# Nanobody mutations at the surface of the thioesterase PaaI

The nanobody covers a stretch of β-sheet and the adjoining loops on the acyl-coenzyme A thioesterase PaaI from Bacteroidota. This surface mixes exposed hydrophobic side chains with acidic and basic ones.

Target sequence: MIVENHIQKDEFAKLIGIEILEAYNGYAKMRMPITKNHLNGLGSVQGGALFTLADYTMGAASNSMGGECVTLNAQIDYFRGKSEGVLISIAKPVKQGKTIILYDVEVRMEDTDQLIAVFRGTAFRKR

Starting nanobody (VHH): DVQLQASGGGSVQAGGSLRLSCVASQNIYDDDVMGWYRQVPGSQRERVALIFLDKTRYAGSVEGRFTISRDNAKNSIYLQMNNLKPEDSAVYYCRADIGRAYWGQGTQVTVSS

Folding the sequences together gives this model.
């Protein structure tokens, strides 16, 4: 189930090939096949692409509950470089207040379930 | 295949301590992501602690009370759980990312009031 809202109009997410699989009730799941356009100079997925994937997943999750949510802050830890395969990104709320929602996002390989990155972020509900 | 054997669960009173152990069937290295997760029936597994290189991360609900550690010479990770609360009751699973994800079978922790 994918709640329809402004998150589907994100042109940067489209540019890097992020696919929305689920986005509802504060939860989201994304898929991003790795392409050459994601790779850094060492041949691994660029850290910024991983951050964008995780951040967009939180954005879809937070905005799936109505209102307009933006990222207030986030941090990411990168564990593994990959040059091919498909990434899965899943956001779930850790703590939910009226204006502030804390999220964990995990980025994993679709085939092996190997953990590639973990992201902790704060979504801010503007309205 | 990597096998992970978790142990050390049990029943304790609130405020008590337990130490979980997880032994891997092959060598582990500092750049292997290792961690502990927990699950109560009807819920998704929740990440409790991770260790990677010299960095550790904890769920907010356990920070300051739980400590993850690693002993590569024994192919083991540990979770020291202090000041336990009833809400810490769960099945605890170790997990290792060694080329792919591997899970242990879990060990039950029960904390009574």
């Amino acid at each position: 189930m994918i709640v329809e809202n402004h998150i589907q109009k994100d042109e940067f997410a489209k540019l890097i090939g992020i696919e929305i699989l689920e986005a509802y009730n504060g939860y989201a799941k994304m898929r991003m096949p790795i392409t050459k356009n994601h790779l850094n100079g060492l041949g691994s997925v660029q850290g910024g692409a991983l951050f964008t994937l995780a951040d967009y997943t939180m954005g879809a999750a937070s905005n799936s509950m109505g209102g307009e949510c933006v990222t207030l802050n986030a941090q990411i830890d990168y564990f593994r470089g990959k040059s091919e395969g498909v990434l899965i990104s899943i956001a779930k709320p850790v703590k939910q207040g009226k204006t502030i929602i804390l999220y964990d996002v995990e980025v994993r390989m679709e085939d092996t379930d190997q953990l590639i990155a973990v992201f902790r972020g704060t979504a801010f509900r503007k309205r | 295949d990597v096998q992970l054997q978790a142990s050390g669960g049990g029943s304790v009173q609130a405020g008590g301590s337990l130490r979980l152990s997880c032994v891997a069937s092959q060598n582990i290295y500092d750049d292997d992501v290792m961690g502990w997760y927990r699950q109560v029936p009807g819920s998704q597994r929740e990440r409790v602690a991770l260790i990677f290189l010299d960095k550790t991360r904890y769920a907010g609900s356990v920070e300051g009370r739980f400590t993850i550690s690693r002993d590569n010479a024994k192919n083991s990770i540990y979770l020291q759980m202090n000041n336990l609360k009833p809400e810490d009751s769960a099945v605890y699973y170790c997990r290792a990312d060694i080329g792919r994800a591997y899970w242990g079978q879990g060990t039950q922790v029960t904390v009574s009031s």

Residues are numbered sequentially along each chain, not by an antibody convention. All mutations are in the nanobody, and each design is compared with the template, the best design up to that point. The structures and outcomes described here come from computation and have not been checked by experiment.

## 1. p.Val33Thr

With p.Val33Thr in CDR1, the design is a poorer predicted binder than the starting sequence, which remains the template. Val33 rests against the target's Phe79, whereas the mutant cannot be placed reliably. Threonine has a similar shape but replaces a methyl with a hydroxyl, which probably suits the aromatic neighbour less well.

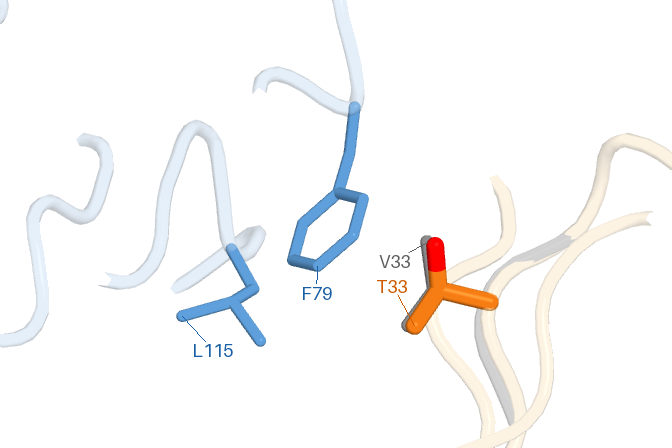
The p.Val33Thr mutant is overlaid on the template's pose near Phe79 and Leu115, with the old side chain gray, the new one orange and target residues blue. Only one of the repeated predictions is pictured each time, with dashes for its possible hydrogen bonds; some don't hold up in repeat predictions, and the text doesn't count them.

## 2. p.Val33Leu

The mutation p.Val33Leu gives a better predicted binder and enters the template. Leu33 keeps the contact with the target's Phe79 and also reaches its Leu115, against which the nanobody's Asp97 stops packing. The longer aliphatic side chain appears to span this hydrophobic patch more fully than valine.

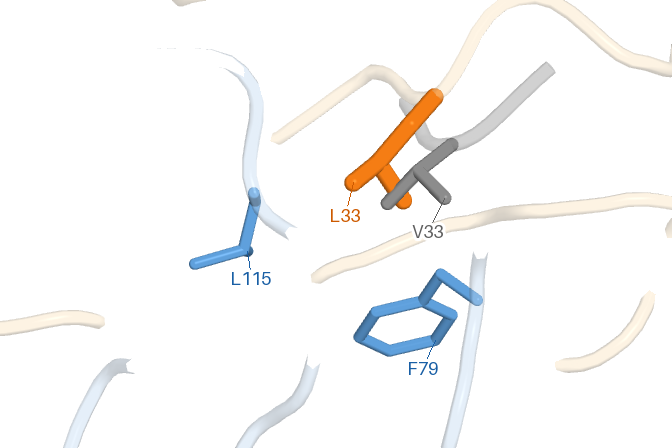
Close-up of p.Val33Leu with the target's Phe79 and Leu115.

## 3. p.Arg95Tyr

Introducing p.Arg95Tyr into CDR3 yields a poorer predicted binder, so the template is unchanged. Arg95 forms a salt bridge and a hydrogen bond with the target's Asp113, although it lies near the like-charged Arg108. Tyr95 instead hydrogen-bonds to Arg108 and lies against it and Leu115. The nanobody's Asp97 gains hydrogen bonds, but its Leu50 leaves Leu115 and its Arg47 approaches the target's Arg120. In this background, the losses apparently outweigh the gains.

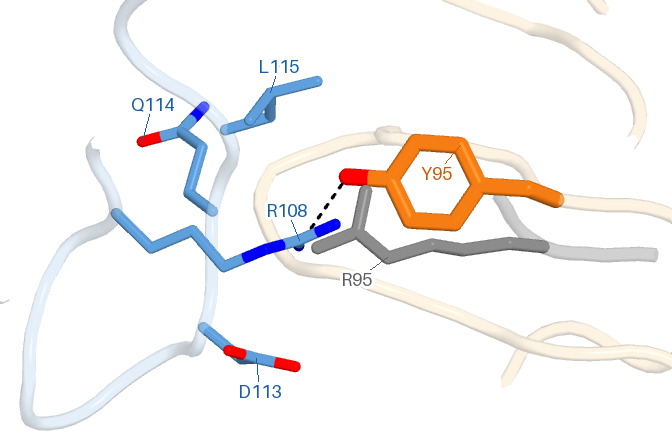
The p.Arg95Tyr site is shown with target residues Arg108, Asp113, Gln114 and Leu115.

## 4. p.Tyr29Phe and p.Gly99Gln

The design combining p.Tyr29Phe in CDR1 with p.Gly99Gln in CDR3 is a poorer predicted binder and is set aside. Position 29 makes no stable contact in either form, and position 99 only grazes the target's Thr112 and Gln114. The nanobody's Ile98 gains a backbone hydrogen bond to Gln114, while framework residues Tyr37 and Arg45 lose hydrogen bonds to the target's Glu106 and Lys92, respectively. Contacts at the mutated positions do not explain the result.

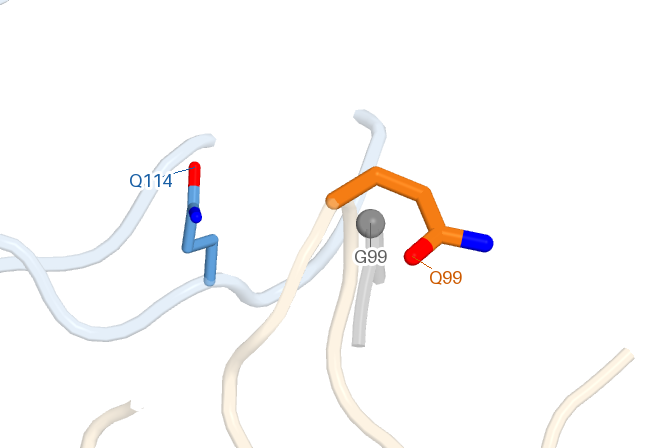
Close-up of p.Gly99Gln with the target's Gln114.

## 5. p.Arg57Ile and p.Gly99Gln

Pairing p.Arg57Ile in CDR2 with p.Gly99Gln produces a better predicted binder, and both mutations join the template. Ile57 gives up arginine's salt bridge to the target's Asp77, but still leans on that residue and now meets Phe79. Gln99 remains peripheral, while the nanobody's Asp97 and Ile98 gain backbone hydrogen bonds to the target's Arg80 and Gln114, respectively. Extra hydrophobic cover on Phe79 may be worth more than an exposed ion pair, although neither mutation is examined alone.

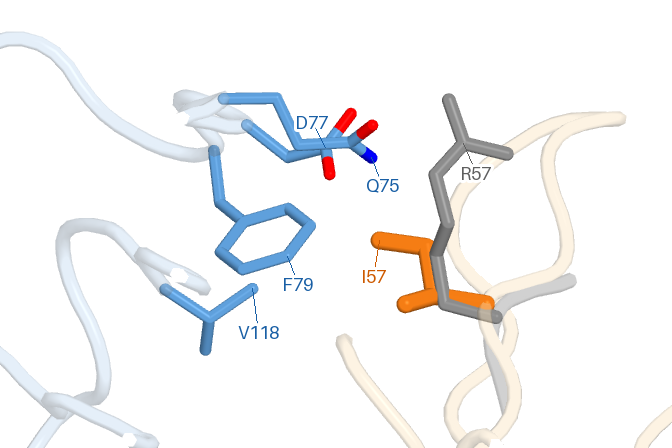
The p.Arg57Ile site is shown with target residues Gln75, Asp77, Phe79 and Val118.

## 6. p.Ile98Thr

With p.Ile98Thr in CDR3, the design is a comparable predicted binder, and the template keeps isoleucine. Both residues make a backbone hydrogen bond to the target's Gln114. A main-chain contact would plausibly survive this exchange between two β-branched side chains.

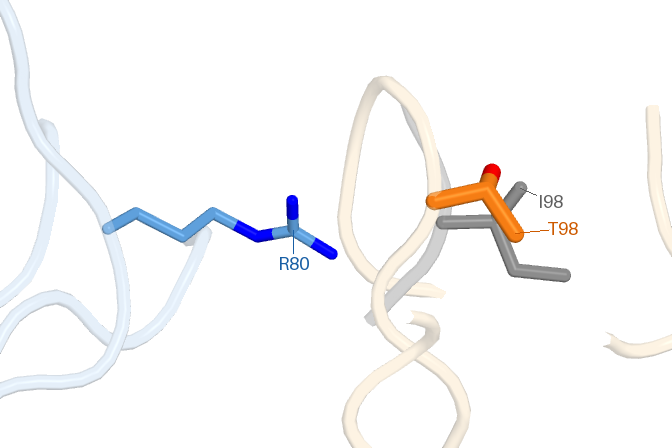
Close-up of p.Ile98Thr with the target's Arg80.

## 7. p.Asp31Trp and p.Arg95Lys

Together, p.Asp31Trp in CDR1 and p.Arg95Lys make a poorer predicted binder, and neither is retained. Asp31 has a backbone hydrogen bond to the target's Arg80, which Trp31 merely brushes. Lys95 avoids the close approach to the target's Arg108 and still bonds to the Asp113 backbone, but forms no salt bridge. The nanobody's Ile98 gains a backbone bond to Arg80, while its Tyr37 loses the bond to Glu106. Weaker polar anchoring at either mutated site could be responsible.

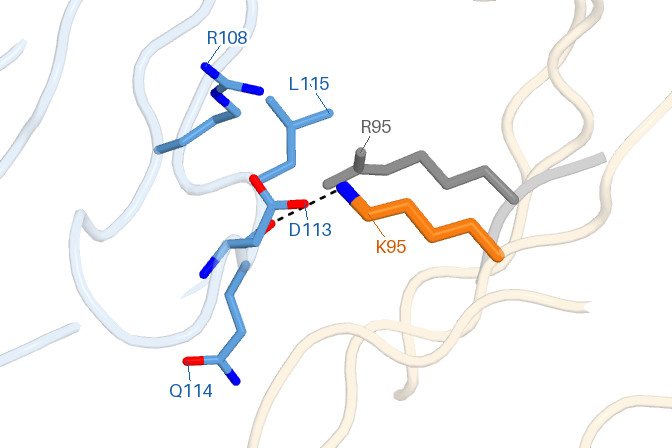
The p.Arg95Lys site is shown with target residues Arg108, Asp113, Gln114 and Leu115.

## 8. p.Asp32Met and p.Asp97Arg

The design carrying p.Asp32Met in CDR1 and p.Asp97Arg in CDR3 is a much poorer predicted binder, and the template stands. No dependable pose emerges. In the template, Asp32 has only marginal contact with the target's Arg80, whereas Asp97 hydrogen-bonds to Arg80 and the Leu115 backbone and sits against Gln114. Removing both carboxylates and adding a positive charge near Arg80 is probably unfavorable, but the mutations' effects cannot be separated.

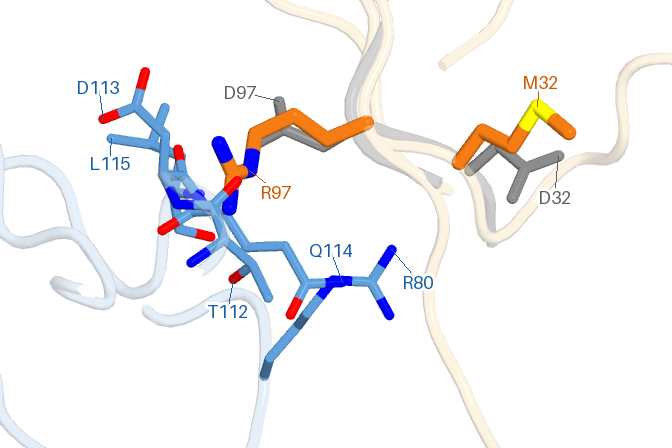
The p.Asp32Met and p.Asp97Arg mutant is overlaid on the template's pose near the target's Arg80 and Thr112 to Leu115.

## 9. p.Phe52Val and p.Ile57His

Combining p.Phe52Val and p.Ile57His in CDR2 results in a far poorer predicted binder, and both are dropped. Both positions still touch the target's Phe79, and His57 hydrogen-bonds to its Asp77. Elsewhere, the nanobody's Asp31 loses its bond to Arg80, and its Arg47 nears the target's Arg120. A smaller residue at 52 and a more polar one at 57 may bury Phe79 less effectively, even though the contacts persist.

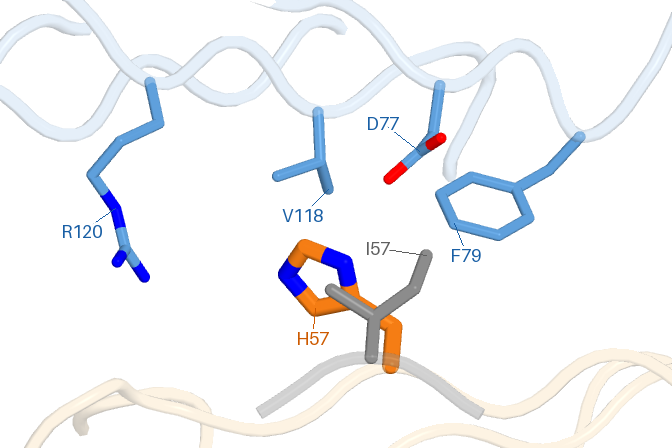
Close-up of p.Ile57His with the target's Asp77, Phe79, Val118 and Arg120.

## 10. p.Arg95Tyr and p.Ile98Leu

The design with p.Arg95Tyr and p.Ile98Leu is a better predicted binder and becomes the template. Tyr95 again trades the bonds to the target's Asp113 for packing and a hydrogen bond with Arg108, removing the like-charge pairing there. Leu98 makes backbone hydrogen bonds to the target's Arg80 as well as Gln114, and the nanobody's Asp97 gains a salt bridge to Arg80 and packing on Leu115.

These gains seem to offset the contacts lost by the nanobody's Asp31, Gln44 and Leu50, and the approach of its Arg47 to the target's Arg120. Since tyrosine alone is unfavorable in design 3, its value may depend on Leu98, Ile57 or Gln99, or the gain may come from Leu98 itself.

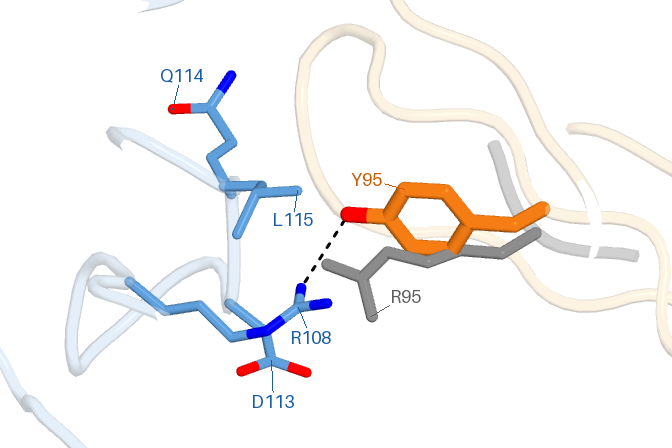
The p.Arg95Tyr site is shown with the target's Arg108 and Asp113 to Leu115.

## 11. p.Tyr95Lys and p.Leu98Glu

With p.Tyr95Lys and p.Leu98Glu, the design is a markedly poorer predicted binder and is not kept. Lys95 finds no lasting partner in place of the target's Arg108, and Glu98 loses the backbone bonds to Arg80 and Gln114. The nanobody shifts, pulling its Tyr37 from the target's Glu106 and its Gln44 from Lys92. A new salt bridge from its Glu63 to the target's Arg120, and renewed packing by its Leu50, apparently cannot make up for the loosened CDR3.

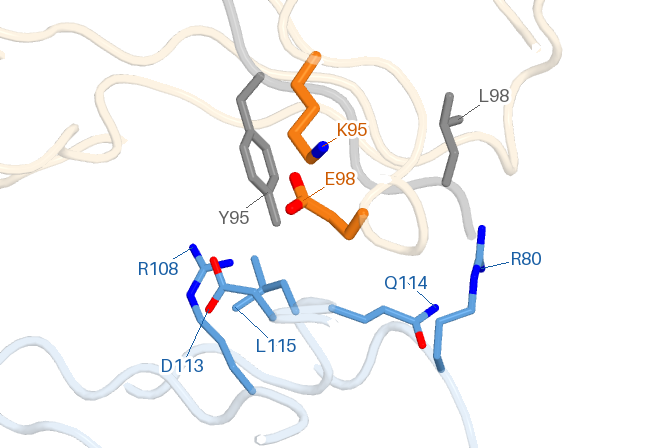
Close-up of p.Tyr95Lys and p.Leu98Glu with the target's Arg80, Arg108 and Asp113 to Leu115.

## 12. p.Asp97Lys

The single mutation p.Asp97Lys makes a much poorer predicted binder, so aspartate stays. The mutant's placement is uncertain. Asp97 pairs with the target's Arg80, lies against Gln114 and Leu115, and hydrogen-bonds to the Leu115 backbone. Lysine reverses the charge and cannot accept hydrogen bonds through its side chain, which probably disrupts this network.

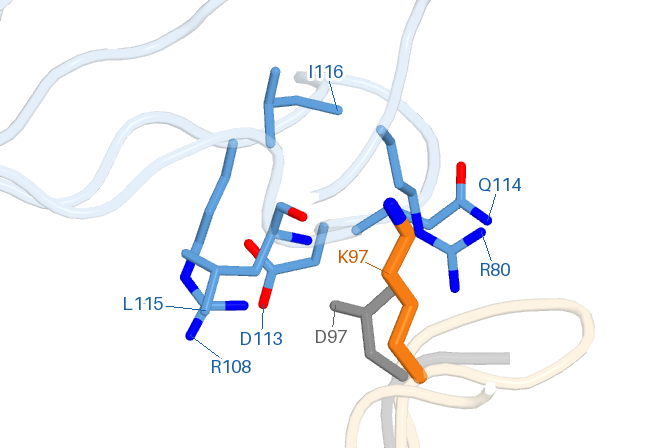
The p.Asp97Lys mutant is overlaid on the template's pose near the target's Arg80, Arg108 and Asp113 to Ile116.

## 13. p.Leu33Trp and p.Ala59Asp

A far poorer predicted binder results from p.Leu33Trp with p.Ala59Asp in CDR2, and the template is retained. The model settles on no reliable complex. Leu33 sits against the target's Phe79 and Leu115, where an indole ring may be too large. Ala59 scarcely reaches the target's Arg120, and a contribution from the new aspartate cannot be excluded.

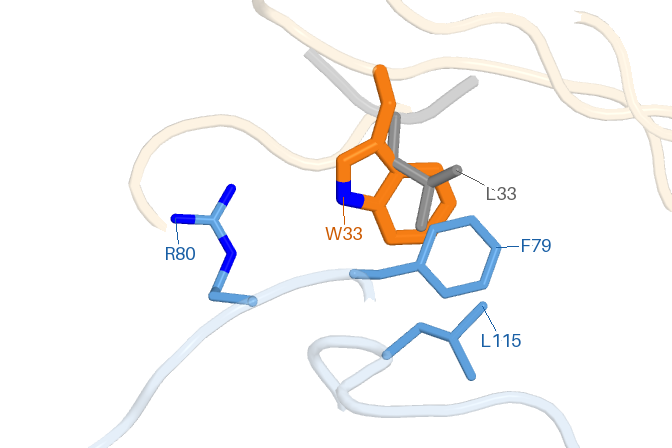
Close-up of p.Leu33Trp with the target's Phe79, Arg80 and Leu115.

## 14. p.Tyr95Pro and p.Leu98Pro

The pair p.Tyr95Pro and p.Leu98Pro gives a substantially poorer predicted binder and is discarded. Its binding mode is unresolved. In the template, Tyr95 engages the target's Arg108, and the Leu98 backbone bonds to Arg80 and Gln114. Proline lacks an amide hydrogen and restricts the backbone, so either substitution could distort CDR3.

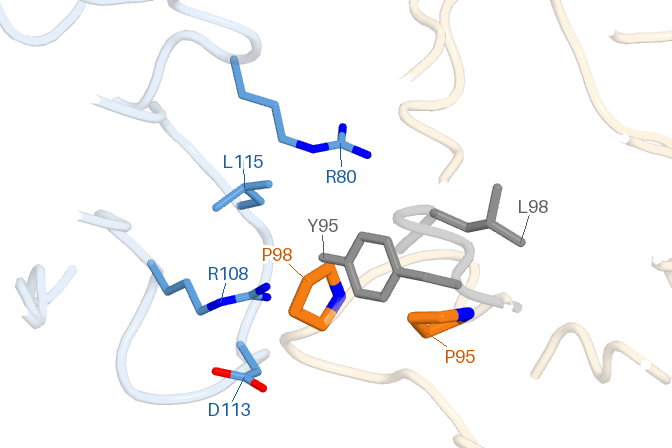
The p.Tyr95Pro and p.Leu98Pro mutant is overlaid on the template's pose near the target's Arg80, Arg108, Asp113 and Leu115.

## 15. p.Asp97Trp and p.Leu98Asn

Introducing p.Asp97Trp with p.Leu98Asn leads to a much poorer predicted binder, leaving the template as it is. The mutant has no trustworthy pose. Tryptophan removes the carboxylate that pairs with the target's Arg80 and adds bulk beside Gln114 and Leu115. This fits the other replacements of Asp97, although Asn98 may also disturb the backbone bonds that Leu98 makes.

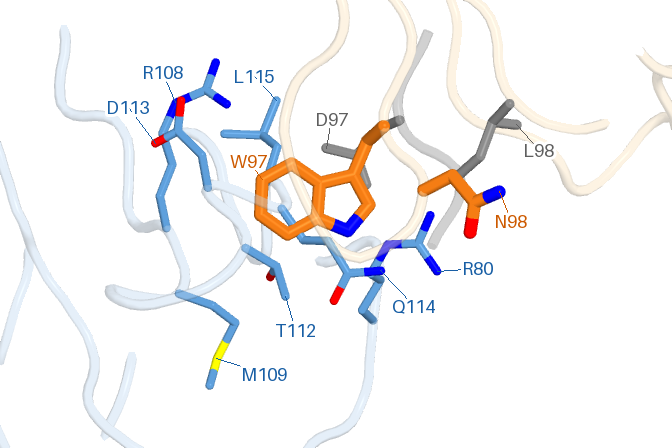
The p.Asp97Trp and p.Leu98Asn mutant is overlaid on the template's pose near the target's Arg80, Arg108 and Thr112 to Leu115.

## 16. p.Lys55Tyr and p.Ala101Arg

The design bearing p.Lys55Tyr in CDR2 and p.Ala101Arg in CDR3 is a far poorer predicted binder, and neither mutation is adopted. It cannot be positioned with confidence. Tyrosine cannot reproduce the salt bridge from Lys55 to the target's Asp77. Ala101 makes a main-chain hydrogen bond with the target's Thr112 and rests on Asp113, a close approach that arginine might crowd. Either change could account for the decline.

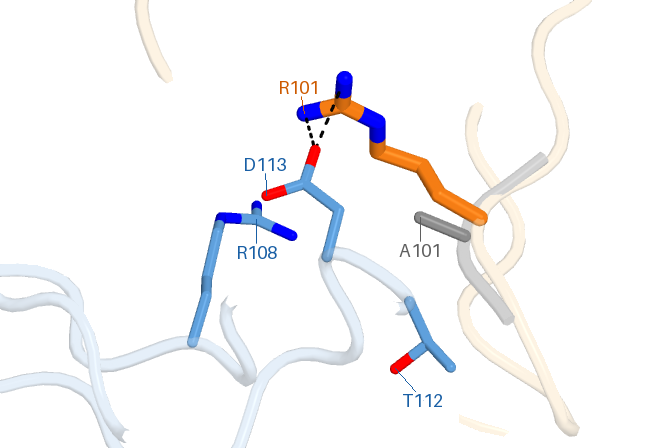
Close-up of p.Ala101Arg with the target's Arg108, Thr112 and Asp113.

## 17. p.Leu33Tyr and p.Lys55Tyr

With p.Leu33Tyr and p.Lys55Tyr, the design is a greatly poorer predicted binder, and the template is unchanged. The pose is again uncertain. Tyr33 puts a large, partly polar ring where leucine meets the target's Phe79 and Leu115, while Tyr55 removes the charge that pairs with Asp77. Both are plausible liabilities, but neither is isolated.

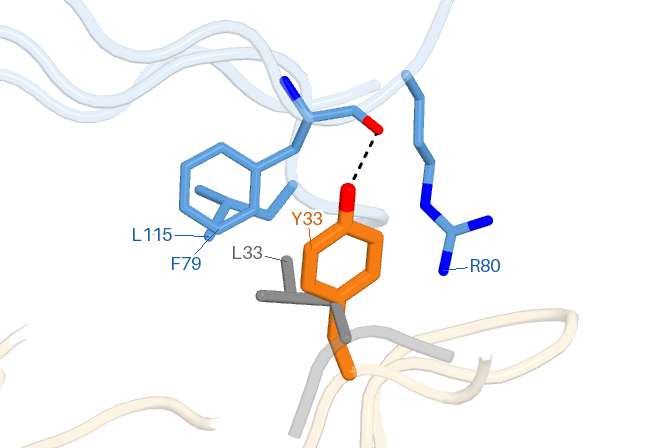
The p.Leu33Tyr site is shown with target residues Phe79, Arg80 and Leu115.

## Final design and interface preferences

Design 10 is the best overall and a far better predicted binder than the starting nanobody, with a confidently modelled interface. It carries p.Val33Leu, p.Arg57Ile, p.Arg95Tyr, p.Ile98Leu and p.Gly99Gln.

Final sequence: DVQLQASGGGSVQAGGSLRLSCVASQNIYDDDLMGWYRQVPGSQRERVALIFLDKTIYAGSVEGRFTISRDNAKNSIYLQMNNLKPEDSAVYYCYADLQRAYWGQGTQVTVSS

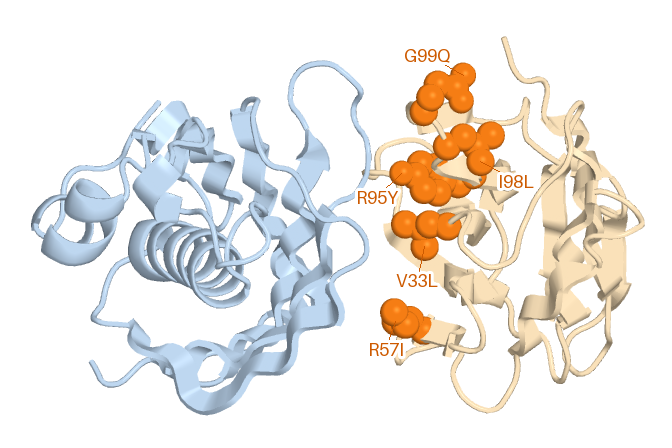
The final complex is shown with the target pale blue, the nanobody pale orange and side chains that differ from the start as orange spheres.

The predictions favor hydrophobic cover over the target's Phe79, supplied by the nanobody's Leu33, Leu50, Phe52 and Ile57. Position 33 prefers a medium-sized aliphatic side chain that also reaches the target's Leu115.

In CDR3, they favor Asp97, which links the target's Arg80 to the loop around Leu115, and a backbone free to hydrogen-bond to Arg80, Gln114 and Thr112 from positions 98, 99 and 101. Tyr95 suits the target's Arg108 in the final background, though not as a lone change to an earlier template. Around these contacts, the nanobody's Lys55 pairs with the target's Asp77, its Arg47 with Asp104 and Glu106, and its Tyr37 hydrogen-bonds to Glu106 and Arg108. Arg47 and Tyr37 are never varied, so their importance is inferred from the model alone.

The clearest changes to avoid are threonine at 33 and charge reversal at 97. On the weaker evidence of paired mutations, the predictions also disfavor aromatic residues at 33 or 97, lysine at 95, prolines in CDR3, thinner hydrophobic cover on the target's Phe79 and loss of the positive charge at 55.